# Reading a Helix-and-Strand Surface: A Nanobody Against a DUF4180 Protein

The surface we cared about was a mixed one. Two helices offered a tryptophan, a tyrosine, a lysine and small polar residues; beside them, strands added another tryptophan, and loops contributed an aspartate and two arginines. A binder there had to satisfy greasy rings and positive charge side by side.

The target was a DUF4180 domain-containing protein from Alphaproteobacteria. The binder was a nanobody, a single antibody domain that reaches out mainly with three loops, CDR1 to CDR3. Every structure and every binding outcome in this talk was computed, not measured.

Target sequence: MTHLETLHDTPVLVFEAEGPKLDEHSVNDVLSEAWSADATWLAIPLERLAPGFLDLKTRMAGEVIQKFTNYRVGVAFVGDVTPWTGASTSLRDFVRESNRGRAVWFVLDRAEFEARLADTCASAT

Starting nanobody: QVQLVESGGGLVQAGDSLRLSCAASGRYFRIDAMGWFRQAPGKERERVASIDGADGTTDYADSVKGRFTISRDNAKRTLYLQMNTLKPEDTAVYYCAARLLLEPSYWGQGTQVTVSS

The predicted pose of the binder on its target:
């Protein structure tokens, strides 16, 4: 389940908590949906991530994020990732570096996502 | 702005081949990811094939794998779709599409492909 919202003049495909899990097998369906909706960003709650997604040893997050990057869509993972970053220094570093960029964000909630998006749009204009 | 213009559609018989072209033009021609979509009457638009903006990795819908080939000539700023072994179910309007970083997708006007049995 998804819906399109315009946030700070940016078309965002917002994922509801219920629905198919995101993994390397479902990512192409997500890309096709985003492309058809003309969305420039995806907002994906942690509940939509397949088991093992935030375990870097599975390579699942890397493959999925690389697909989003290669198809030029931004992605925000929405939710509290501290249970995973507290247990993995590698994931903590990955989250920190991603959040310094413009296209892959790990944010606590919708409000943080919107604030980051507003800052990015203001800088781009 | 990027403008996309498709060509190469037409009426063909089942089993025939057809090659679609998509010419890209505009202010700057760095088109990072491109793809072909199609829409049959009464159906949603579906992705047929795509080529990413990083290393040119391609991906195909299951219904066309082994029959269609997407390619890109960056010097000519042209995307191609080689369609072999065409079937009546391939009948659709085919659209070229492009994505630049964090911009809405750019779409062509479409070219009709009709495959008769």
């Amino acid at each position: 389940m998804t819906h399109l919202e315009t946030l700070h003049d940016t078309p965002v495909l917002v994922f509801e908590a219920e629905g198919p899990k995101l993994d390397e097998h479902s990512v192409n369906d997500v890309l096709s949906e985003a492309w058809s909706a003309d969305a420039t960003w995806l907002a994906i709650p942690l509940e939509r991530l397949a088991p093992g997604f935030l375990d870097l040893k599975t390579r699942m997050a890397g493959e999925v994020i690389q697909k989003f990057t290669n198809y030029r869509v931004g992605v925000a993972f929405v939710g509290d990732v501290t249970p995973w970053t507290g247990a993995s220094t590698s994931l903590r570093d990955f989250v920190r570096e991603s959040n310094r960029g413009r296209a892959v964000w790990f944010v606590l909630d919708r409000a943080e996502f919107e604030a980051r998006l507003a800052d990015t749009c203001a800088s781009a204009t | 702005q990027v403008q996309l213009v498709e060509s190469g559609g037409g009426l063909v018989q089942a089993g025939d081949s057809l090659r679609l072209s998509c010419a890209a033009s505009g202010r700057y021609f760095r088109i990072d990811a491109m793809g072909w979509f199609r829409q049959a009457p009464g159906k949603e638009r579906e992705r047929v094939a795509s080529i990413d903006g990083a290393d040119g990795t391609t991906d195909y819908a299951d219904s066309v794998k082994g029959r269609f080939t997407i390619s890109r000539d960056n010097a000519k700023r042209t995307l191609y779709l080689q369609m072999n072994t065409l079937k009546p179910e391939d009948t659709a309007v085919y659209y070229c599409a492009a994505r630049l970083l964090l911009e809405p997708s750019y779409w062509g006007q479409g070219t009709q492909v009709t495959v008769s049995s």

Numbering ran straight along each chain, not by an antibody scheme. The starting design could not be placed reliably on the target, so its contacts were unknown. It served as our first reference.

## S105A

This replacement took the hydroxyl off Ser105, late in the binder's CDR3. We had no dependable contact for the old serine. S105A was predicted to be unfavorable for binding, so the reference stayed. Ala105 could not be placed with confidence either. Losing a polar group may have cost something, but no contact confirmed it.

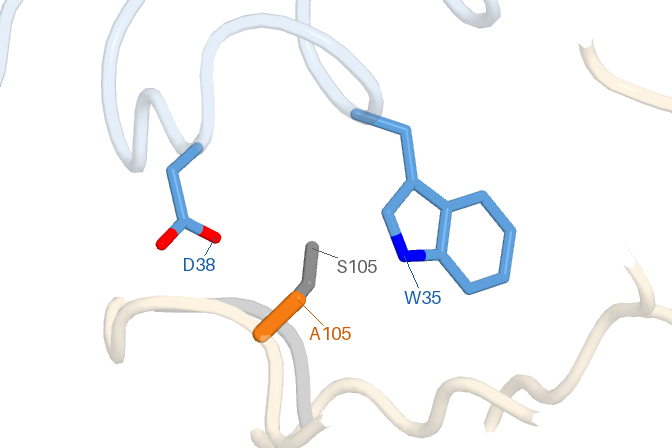
Close-up of S105A, with the old side chain in gray, the new one in orange, and the target's Trp35 and Asp38 in blue. Here and below, any dashes link polar atoms that lie close in one sampled model; the text counts only contacts that most of the models share.

## L102S

Next came Leu102, also in CDR3, exchanged for a small polar serine. Again, the old residue's partners were unknown. With the reference as the baseline, L102S was predicted to lower affinity for the target, and it was dropped. The new pose was no more certain. A plausible reading is that a greasy side chain was useful here and serine gave that up.

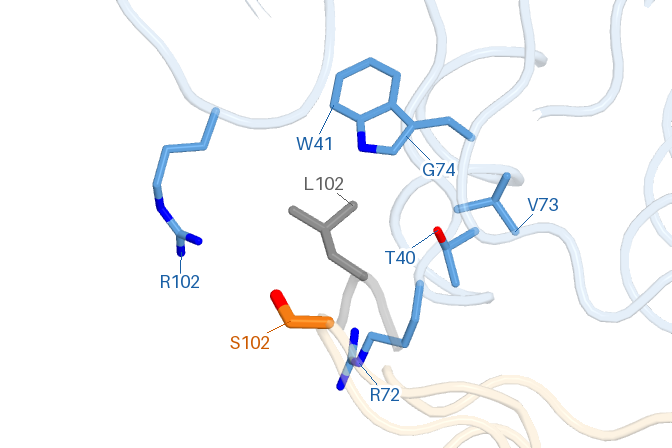
Close-up of L102S, with the target's Thr40, Trp41, Arg72, Val73, Gly74 and Arg102.

## G53I

We moved to CDR2, where Gly53, with no side chain and no known contact, became a bulky isoleucine. In the G53I variant, predicted recognition of the target was poorer, and glycine was kept. Ile53 had no trustworthy contacts to report. The added bulk may have disturbed the loop, though the model showed nothing to settle it.

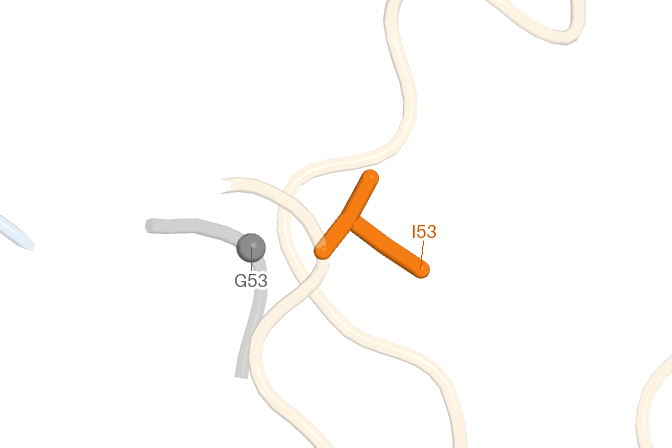
Close-up of G53I, with the old binder laid onto the new pose and no target residue close enough to draw.

## D52K/L101I

This design paired two replacements: Asp52 in CDR2 switched from negative to positive, and Leu101 in CDR3 became its branched cousin isoleucine. Neither old residue had a reliable contact. Recognition of the target by the D52K/L101I variant was predicted to be poorer than that of the reference, which stayed in place. The new residues were equally hard to place. Reversing a charge facing a surface with several basic residues is a likely suspect, but the pair was never separated.

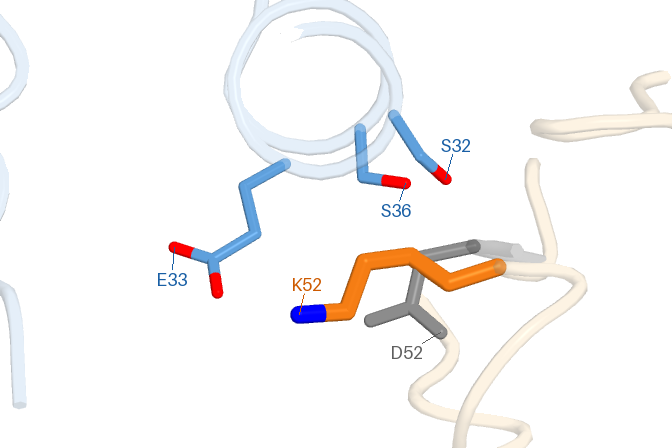
Close-up of D52K, with the old binder laid onto the new pose and the target's Ser32, Glu33 and Ser36.

## D52F/S105H

Asp52 was changed again, this time to an uncharged aromatic, while Ser105 became the larger histidine. The starting contacts remained unknown. Our model estimated that D52F/S105H diminished binding, and neither replacement was kept. No confident contacts appeared. Loss of the acid at position 52 may have hurt, as might the extra size at 105.

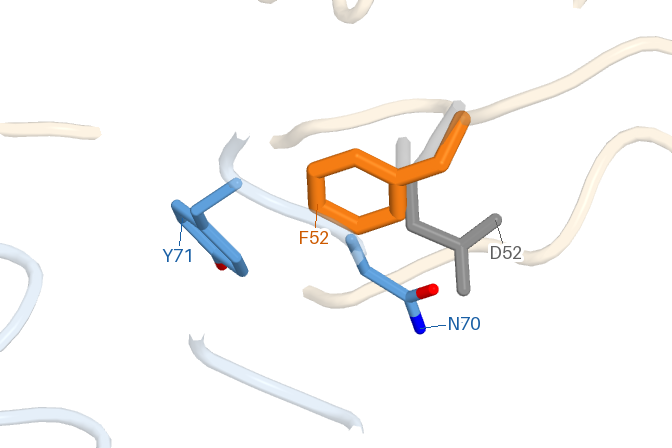
Close-up of D52F, with the target's Asn70 and Tyr71.

## D32E/L101F/P104R

Three replacements came together. In CDR1, Asp32 gained length as glutamate; in CDR3, Leu101 became phenylalanine and Pro104 became arginine. None of the old residues had a known partner. D32E/L101F/P104R was predicted to be strongly favorable for binding, and all three were carried forward as the new reference.

Now the binder could be placed. Glu32 brushed the target's Arg72, Phe101 lay against Arg72, Arg102 and Ala103, and Arg104 rested on Pro11. Phe101's broad ring probably helped, but the gain belonged to the trio.

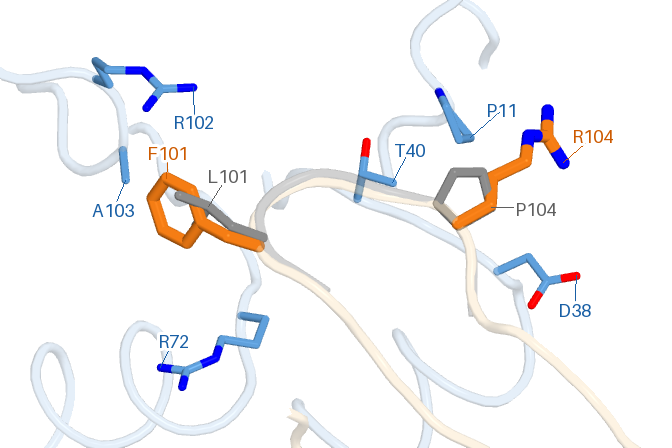
Close-up of L101F and P104R, with the target's Pro11, Asp38, Thr40, Arg72, Arg102 and Ala103.

## A33L/S105A

With a pose in hand, we could say what the old residues did. Ala33 in CDR1 rested on the target's Tyr71, and Ser105 hydrogen-bonded to Trp35. The design enlarged the first to leucine and trimmed the second to alanine. With the reference as the baseline, A33L/S105A was predicted to raise affinity for the target, and both replacements stayed.

Leu33 reached Trp35, Tyr71 and Arg72. Ala105 lay against Trp35, and its backbone hydrogen-bonded to Asp38. The binder's Arg47 shifted toward Asn28, while Asp52 lost a hydrogen bond to Asn70. More greasy surface against the target's rings is the likely benefit. S105A alone had fared worse in the starting design, so its share here was unclear.

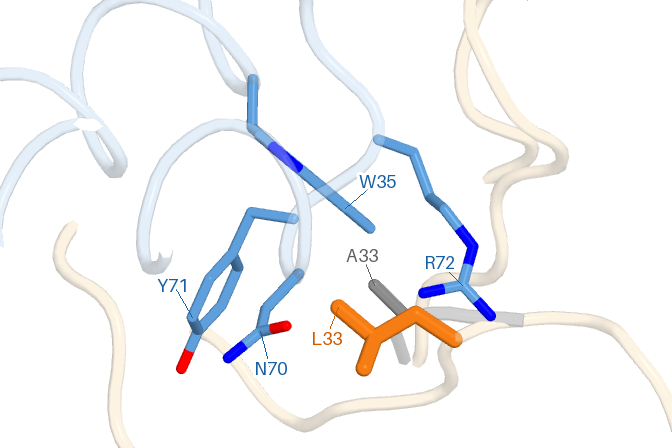
Close-up of A33L, with the target's Trp35, Asn70, Tyr71 and Arg72.

## D59G/L102R

Asp59 in CDR2 held a salt bridge with the target's Lys67 and a hydrogen bond to Tyr71. Leu102 packed against Trp41 and Val73, with a backbone-to-backbone hydrogen bond to Arg72. The design made them glycine and arginine. In the D59G/L102R variant, predicted recognition of the target was far poorer, and the reference held.

The new residues had no dependable placement. Glycine could not answer Lys67's charge, and arginine brought positive charge to a greasy patch beside Arg72; either may have contributed.

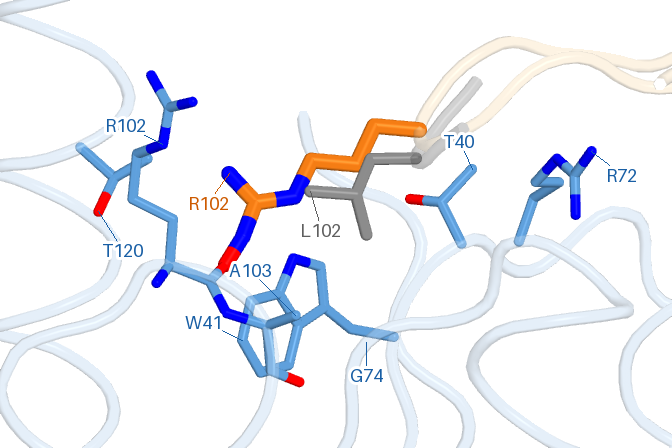
Close-up of L102R, with the target's Thr40, Trp41, Arg72, Gly74, Arg102, Ala103 and Thr120.

## L33Q/L102I/R104H

Here Leu33, packed on Trp35, Tyr71 and Arg72, became polar glutamine. Leu102, with the contacts just described, became isoleucine. Arg104, now in a salt bridge with the target's Asp38, became histidine. Recognition of the target by the L33Q/L102I/R104H variant was predicted to be far poorer than that of the reference, so all three were discarded.

Confidence in the pose was lost. Glutamine's polarity suited the rings near position 33 less well, which may be part of the story, but three changes were tangled together.

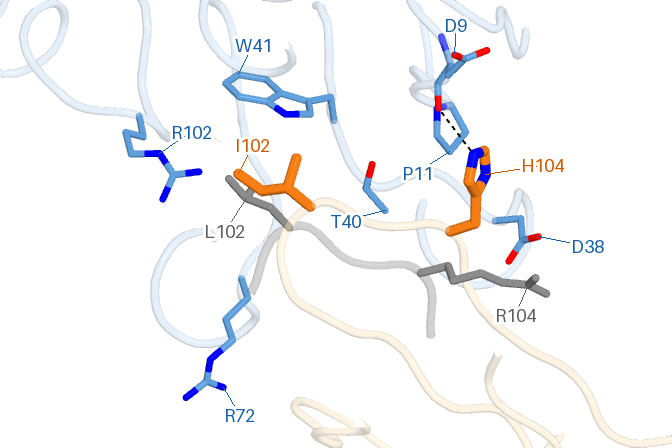
Close-up of L102I and R104H, with the target's Asp9, Pro11, Asp38, Thr40, Trp41, Arg72 and Arg102.

## Y28T

Tyr28, at the start of CDR1, had no lasting contact with the target. The replacement was a smaller, polar threonine. Our model estimated that Y28T boosted binding, and Thr28 joined the reference. It made no lasting contact either, so the contacts did not explain the gain.

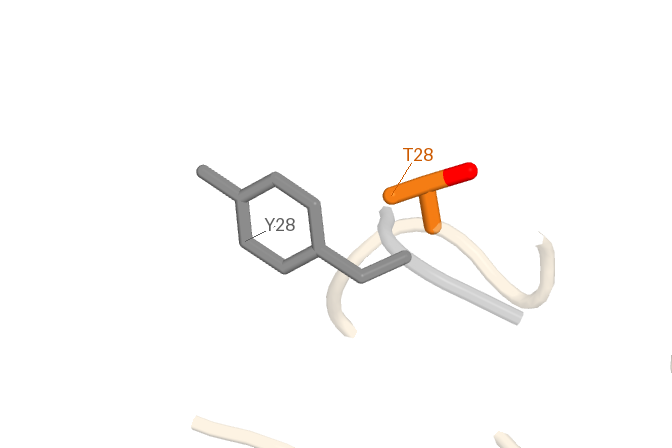
Close-up of Y28T, with no target residue close enough to draw.

## D52Y/A98L/R99M

This design changed three residues. Asp52 held a salt bridge with the target's Arg72. In CDR3, Ala98 just grazed Trp35, while Arg99 packed on Trp35 and Arg72, formed a salt bridge with Asp38 and hydrogen-bonded to the backbone of Ala39. They became tyrosine, leucine and methionine. D52Y/A98L/R99M was predicted to be highly unfavorable for binding, and the reference was unchanged.

No reliable pose remained. Two charged side chains had been replaced by uncharged ones, and their lost salt bridges offer a reasonable, though unseparated, explanation.

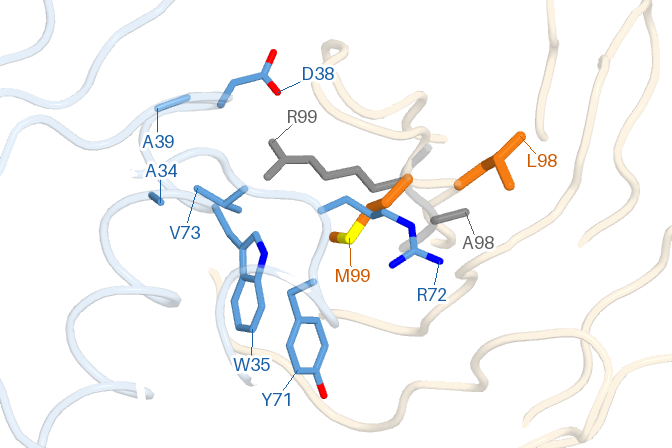
Close-up of R99M and A98L, with the target's Ala34, Trp35, Asp38, Ala39, Tyr71, Arg72 and Val73.

## F29S/A54L/L100G

Phe29 in CDR1 and Ala54 in CDR2 had no steady contacts, and Leu100 in CDR3 only skimmed the target's Arg72. They became serine, leucine and glycine. With the reference as the baseline, F29S/A54L/L100G was predicted to raise affinity for the target, and the set was carried forward.

Ser29 still touched nothing steadily; Leu54 and Gly100 made only light contact with Arg72. Elsewhere, Glu32 gained a salt bridge with Arg72, and Arg99 traded its salt bridge with Asp38 for a hydrogen bond to Arg72's backbone. Ile31 lost a backbone hydrogen bond to Arg72, and Leu33 no longer packed there. The new charge pairing may have helped, but no single replacement could claim the gain.

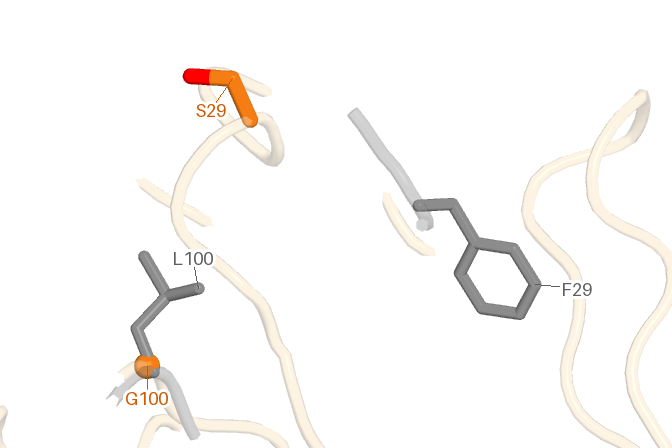
Close-up of L100G and F29S, with no target residue close enough to draw.

## L102F

Leu102 was still packed on Trp41 and Val73 and paired with Arg72 through the backbone. Phenylalanine tested a larger, aromatic side chain there. In the L102F variant, predicted recognition of the target was poorer, and leucine remained.

Phe102 kept Trp41 and met Arg102, but lost Val73 and the backbone hydrogen bond. Phe101 picked up Thr69 and Arg72, while Arg47 lost a hydrogen bond to Tyr71 and Arg99 lost its bond to Arg72's backbone. The larger ring probably fitted this spot less well than leucine.

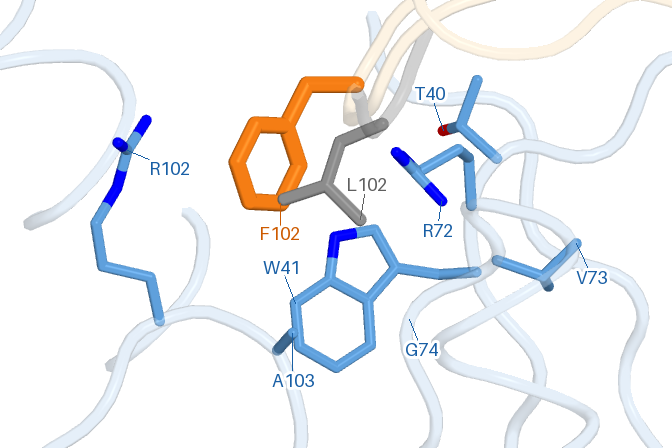
Close-up of L102F, with the target's Thr40, Trp41, Arg72, Val73, Gly74, Arg102 and Ala103.

## E32D/F101M/L102F

The same phenylalanine returned with two companions. Glu32, in its salt bridge with Arg72, became the shorter aspartate; Phe101, packed on Arg102 and Ala103, became methionine. Recognition of the target by the E32D/F101M/L102F variant was predicted to be poorer than that of the reference, which was retained.

Asp32 kept the salt bridge and added a backbone hydrogen bond to Arg72. Met101 touched Arg72, Val73 and Ala103. Phe102 met Trp41, Arg102 and Ala103, again without the backbone bond. Since the acid at 32 still did its job, the bulk at 102 is the likelier burden.

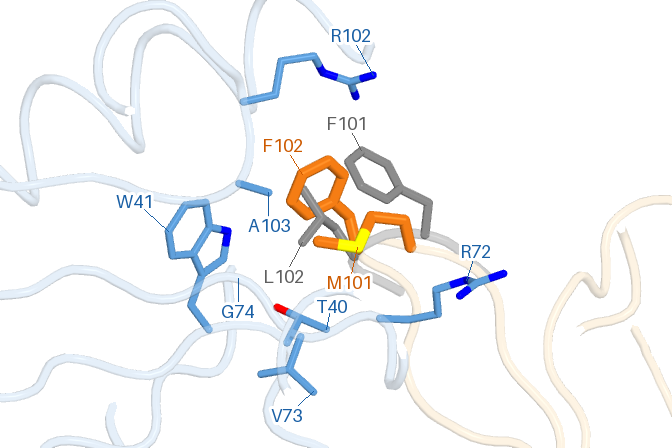
Close-up of L102F and F101M, with the target's Thr40, Trp41, Arg72, Val73, Gly74, Arg102 and Ala103.

## R30S

Arg30 in CDR1 had no steady partner on the target. Serine removed its charge and most of its length. Our model estimated that R30S left binding about unchanged, and the reference kept its arginine. Ser30 had no steady partner either, which fits a position outside the working interface.

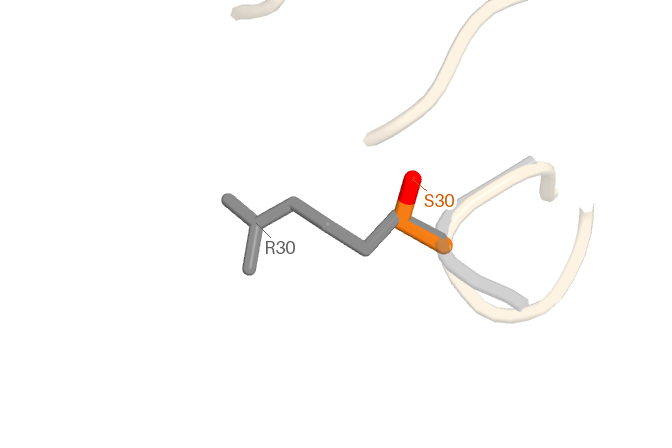
Close-up of R30S, with no target residue close enough to draw.

## L33R/D59E/A105V

Leu33 packed on Trp35 and Tyr71, Asp59 paired with Lys67 and Tyr71, and Ala105 lay on Trp35. They became arginine, glutamate and valine. L33R/D59E/A105V was predicted to be highly unfavorable for binding, and none was adopted.

The model could no longer place these residues reliably. Putting a charge where leucine had met two aromatic rings is a plausible cause, though the other two changes could have contributed.

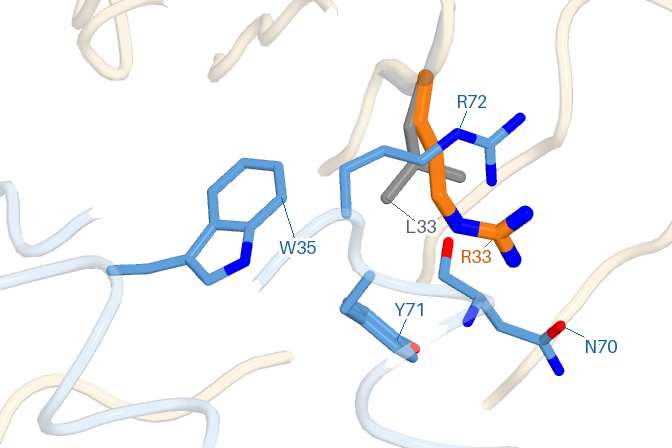
Close-up of L33R, with the variant laid onto the earlier design's pose and the target's Trp35, Asn70, Tyr71 and Arg72.

## D59L/F101N/A105S

Asp59 and Ala105 were changed again, to leucine and serine, and Phe101, resting on Arg102 and Ala103, became asparagine. With the reference as the baseline, D59L/F101N/A105S was predicted to lower affinity for the target by a wide margin, and the reference stood.

Leu59 packed on Tyr71 but had no charge for Lys67. Asn101 touched only Arg72. Ser105 hydrogen-bonded to Trp35, with a backbone bond to Asp38, while Arg47 lost its contacts with Asn28 and Ser32. The missing salt bridge probably mattered, and Ser105's bonds did not make up the difference.

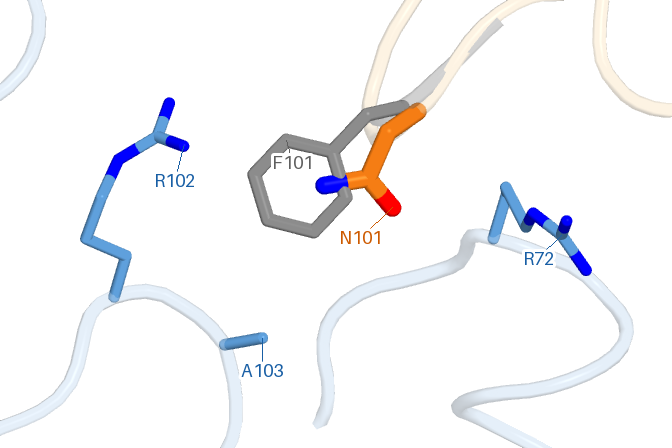
Close-up of F101N, with the target's Arg72, Arg102 and Ala103.

## D59T/L102I

Two familiar positions changed together: Asp59, bound to Lys67 and Tyr71, became threonine, and Leu102, on Trp41 and Val73, became isoleucine. In the D59T/L102I variant, predicted recognition of the target was far poorer, and both replacements were set aside.

Neither new residue could be placed confidently. Threonine is polar but uncharged, so it could not replace the salt bridge with Lys67; isoleucine's part was unresolved.

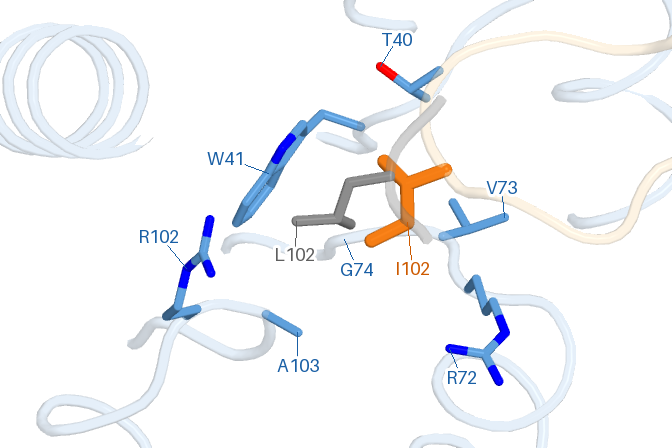
Close-up of L102I, with the target's Thr40, Trp41, Arg72, Val73, Gly74, Arg102 and Ala103.

## The design that stood at the end

The best design was the reference formed by F29S/A54L/L100G, which also carried D32E, L101F, P104R, A33L, S105A and Y28T. Its predicted binding was far better than the starting design's, and its computed pose was confident.

Final nanobody: QVQLVESGGGLVQAGDSLRLSCAASGRTSRIELMGWFRQAPGKERERVASIDGLDGTTDYADSVKGRFTISRDNAKRTLYLQMNTLKPEDTAVYYCAARGFLERAYWGQGTQVTVSS

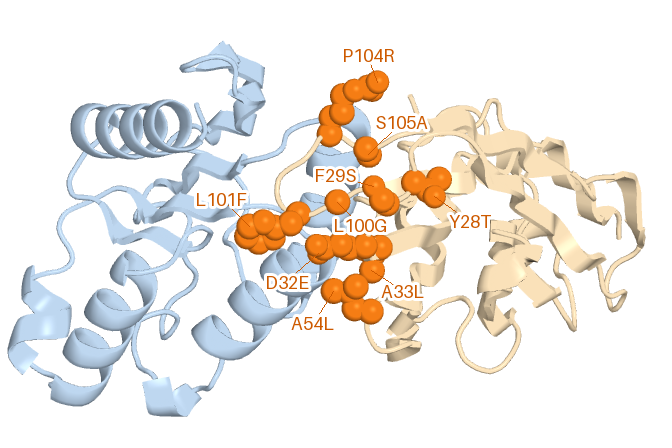
The whole final complex, with the target in pale blue, the binder in pale orange, and the side chains that differ from the start as orange spheres.

## What this target wants from a binder

The predictions favored acids facing the target's basic residues. Asp59 answered Lys67, and every design that changed it did far worse, even with glutamate, though always alongside other replacements. Asp52 and Glu32 both paired with Arg72. Lysine, phenylalanine and tyrosine at 52 all accompanied losses; at 32, aspartate also kept the salt bridge.

They also favored greasy side chains of the right size. Leucine at 102 suited Trp41 and Val73: serine and phenylalanine each did worse alone, while arginine and isoleucine failed only in combinations. Leucine at 33 suited Trp35 and Tyr71, with glutamine and arginine appearing in much poorer designs. Phenylalanine at 101 looked useful near Arg102 and Ala103, but was never isolated.

Position 105 called for something small near Trp35; whether alanine beats serine depended on the surrounding design. Arg99 was worth keeping for its contacts with Trp35 and the backbones of Ala39 and Arg72. Arg47, in the framework, bonded to Asn28 and Tyr71 despite sitting near the like-charged Lys67, but was never varied.

The things to avoid, then, were losing the acids, placing positive charge at 33 or 102, and crowding 102 with a larger ring. Positions 28 and 30 lay outside the steady contacts: one change there helped without a visible reason, and the other made little difference.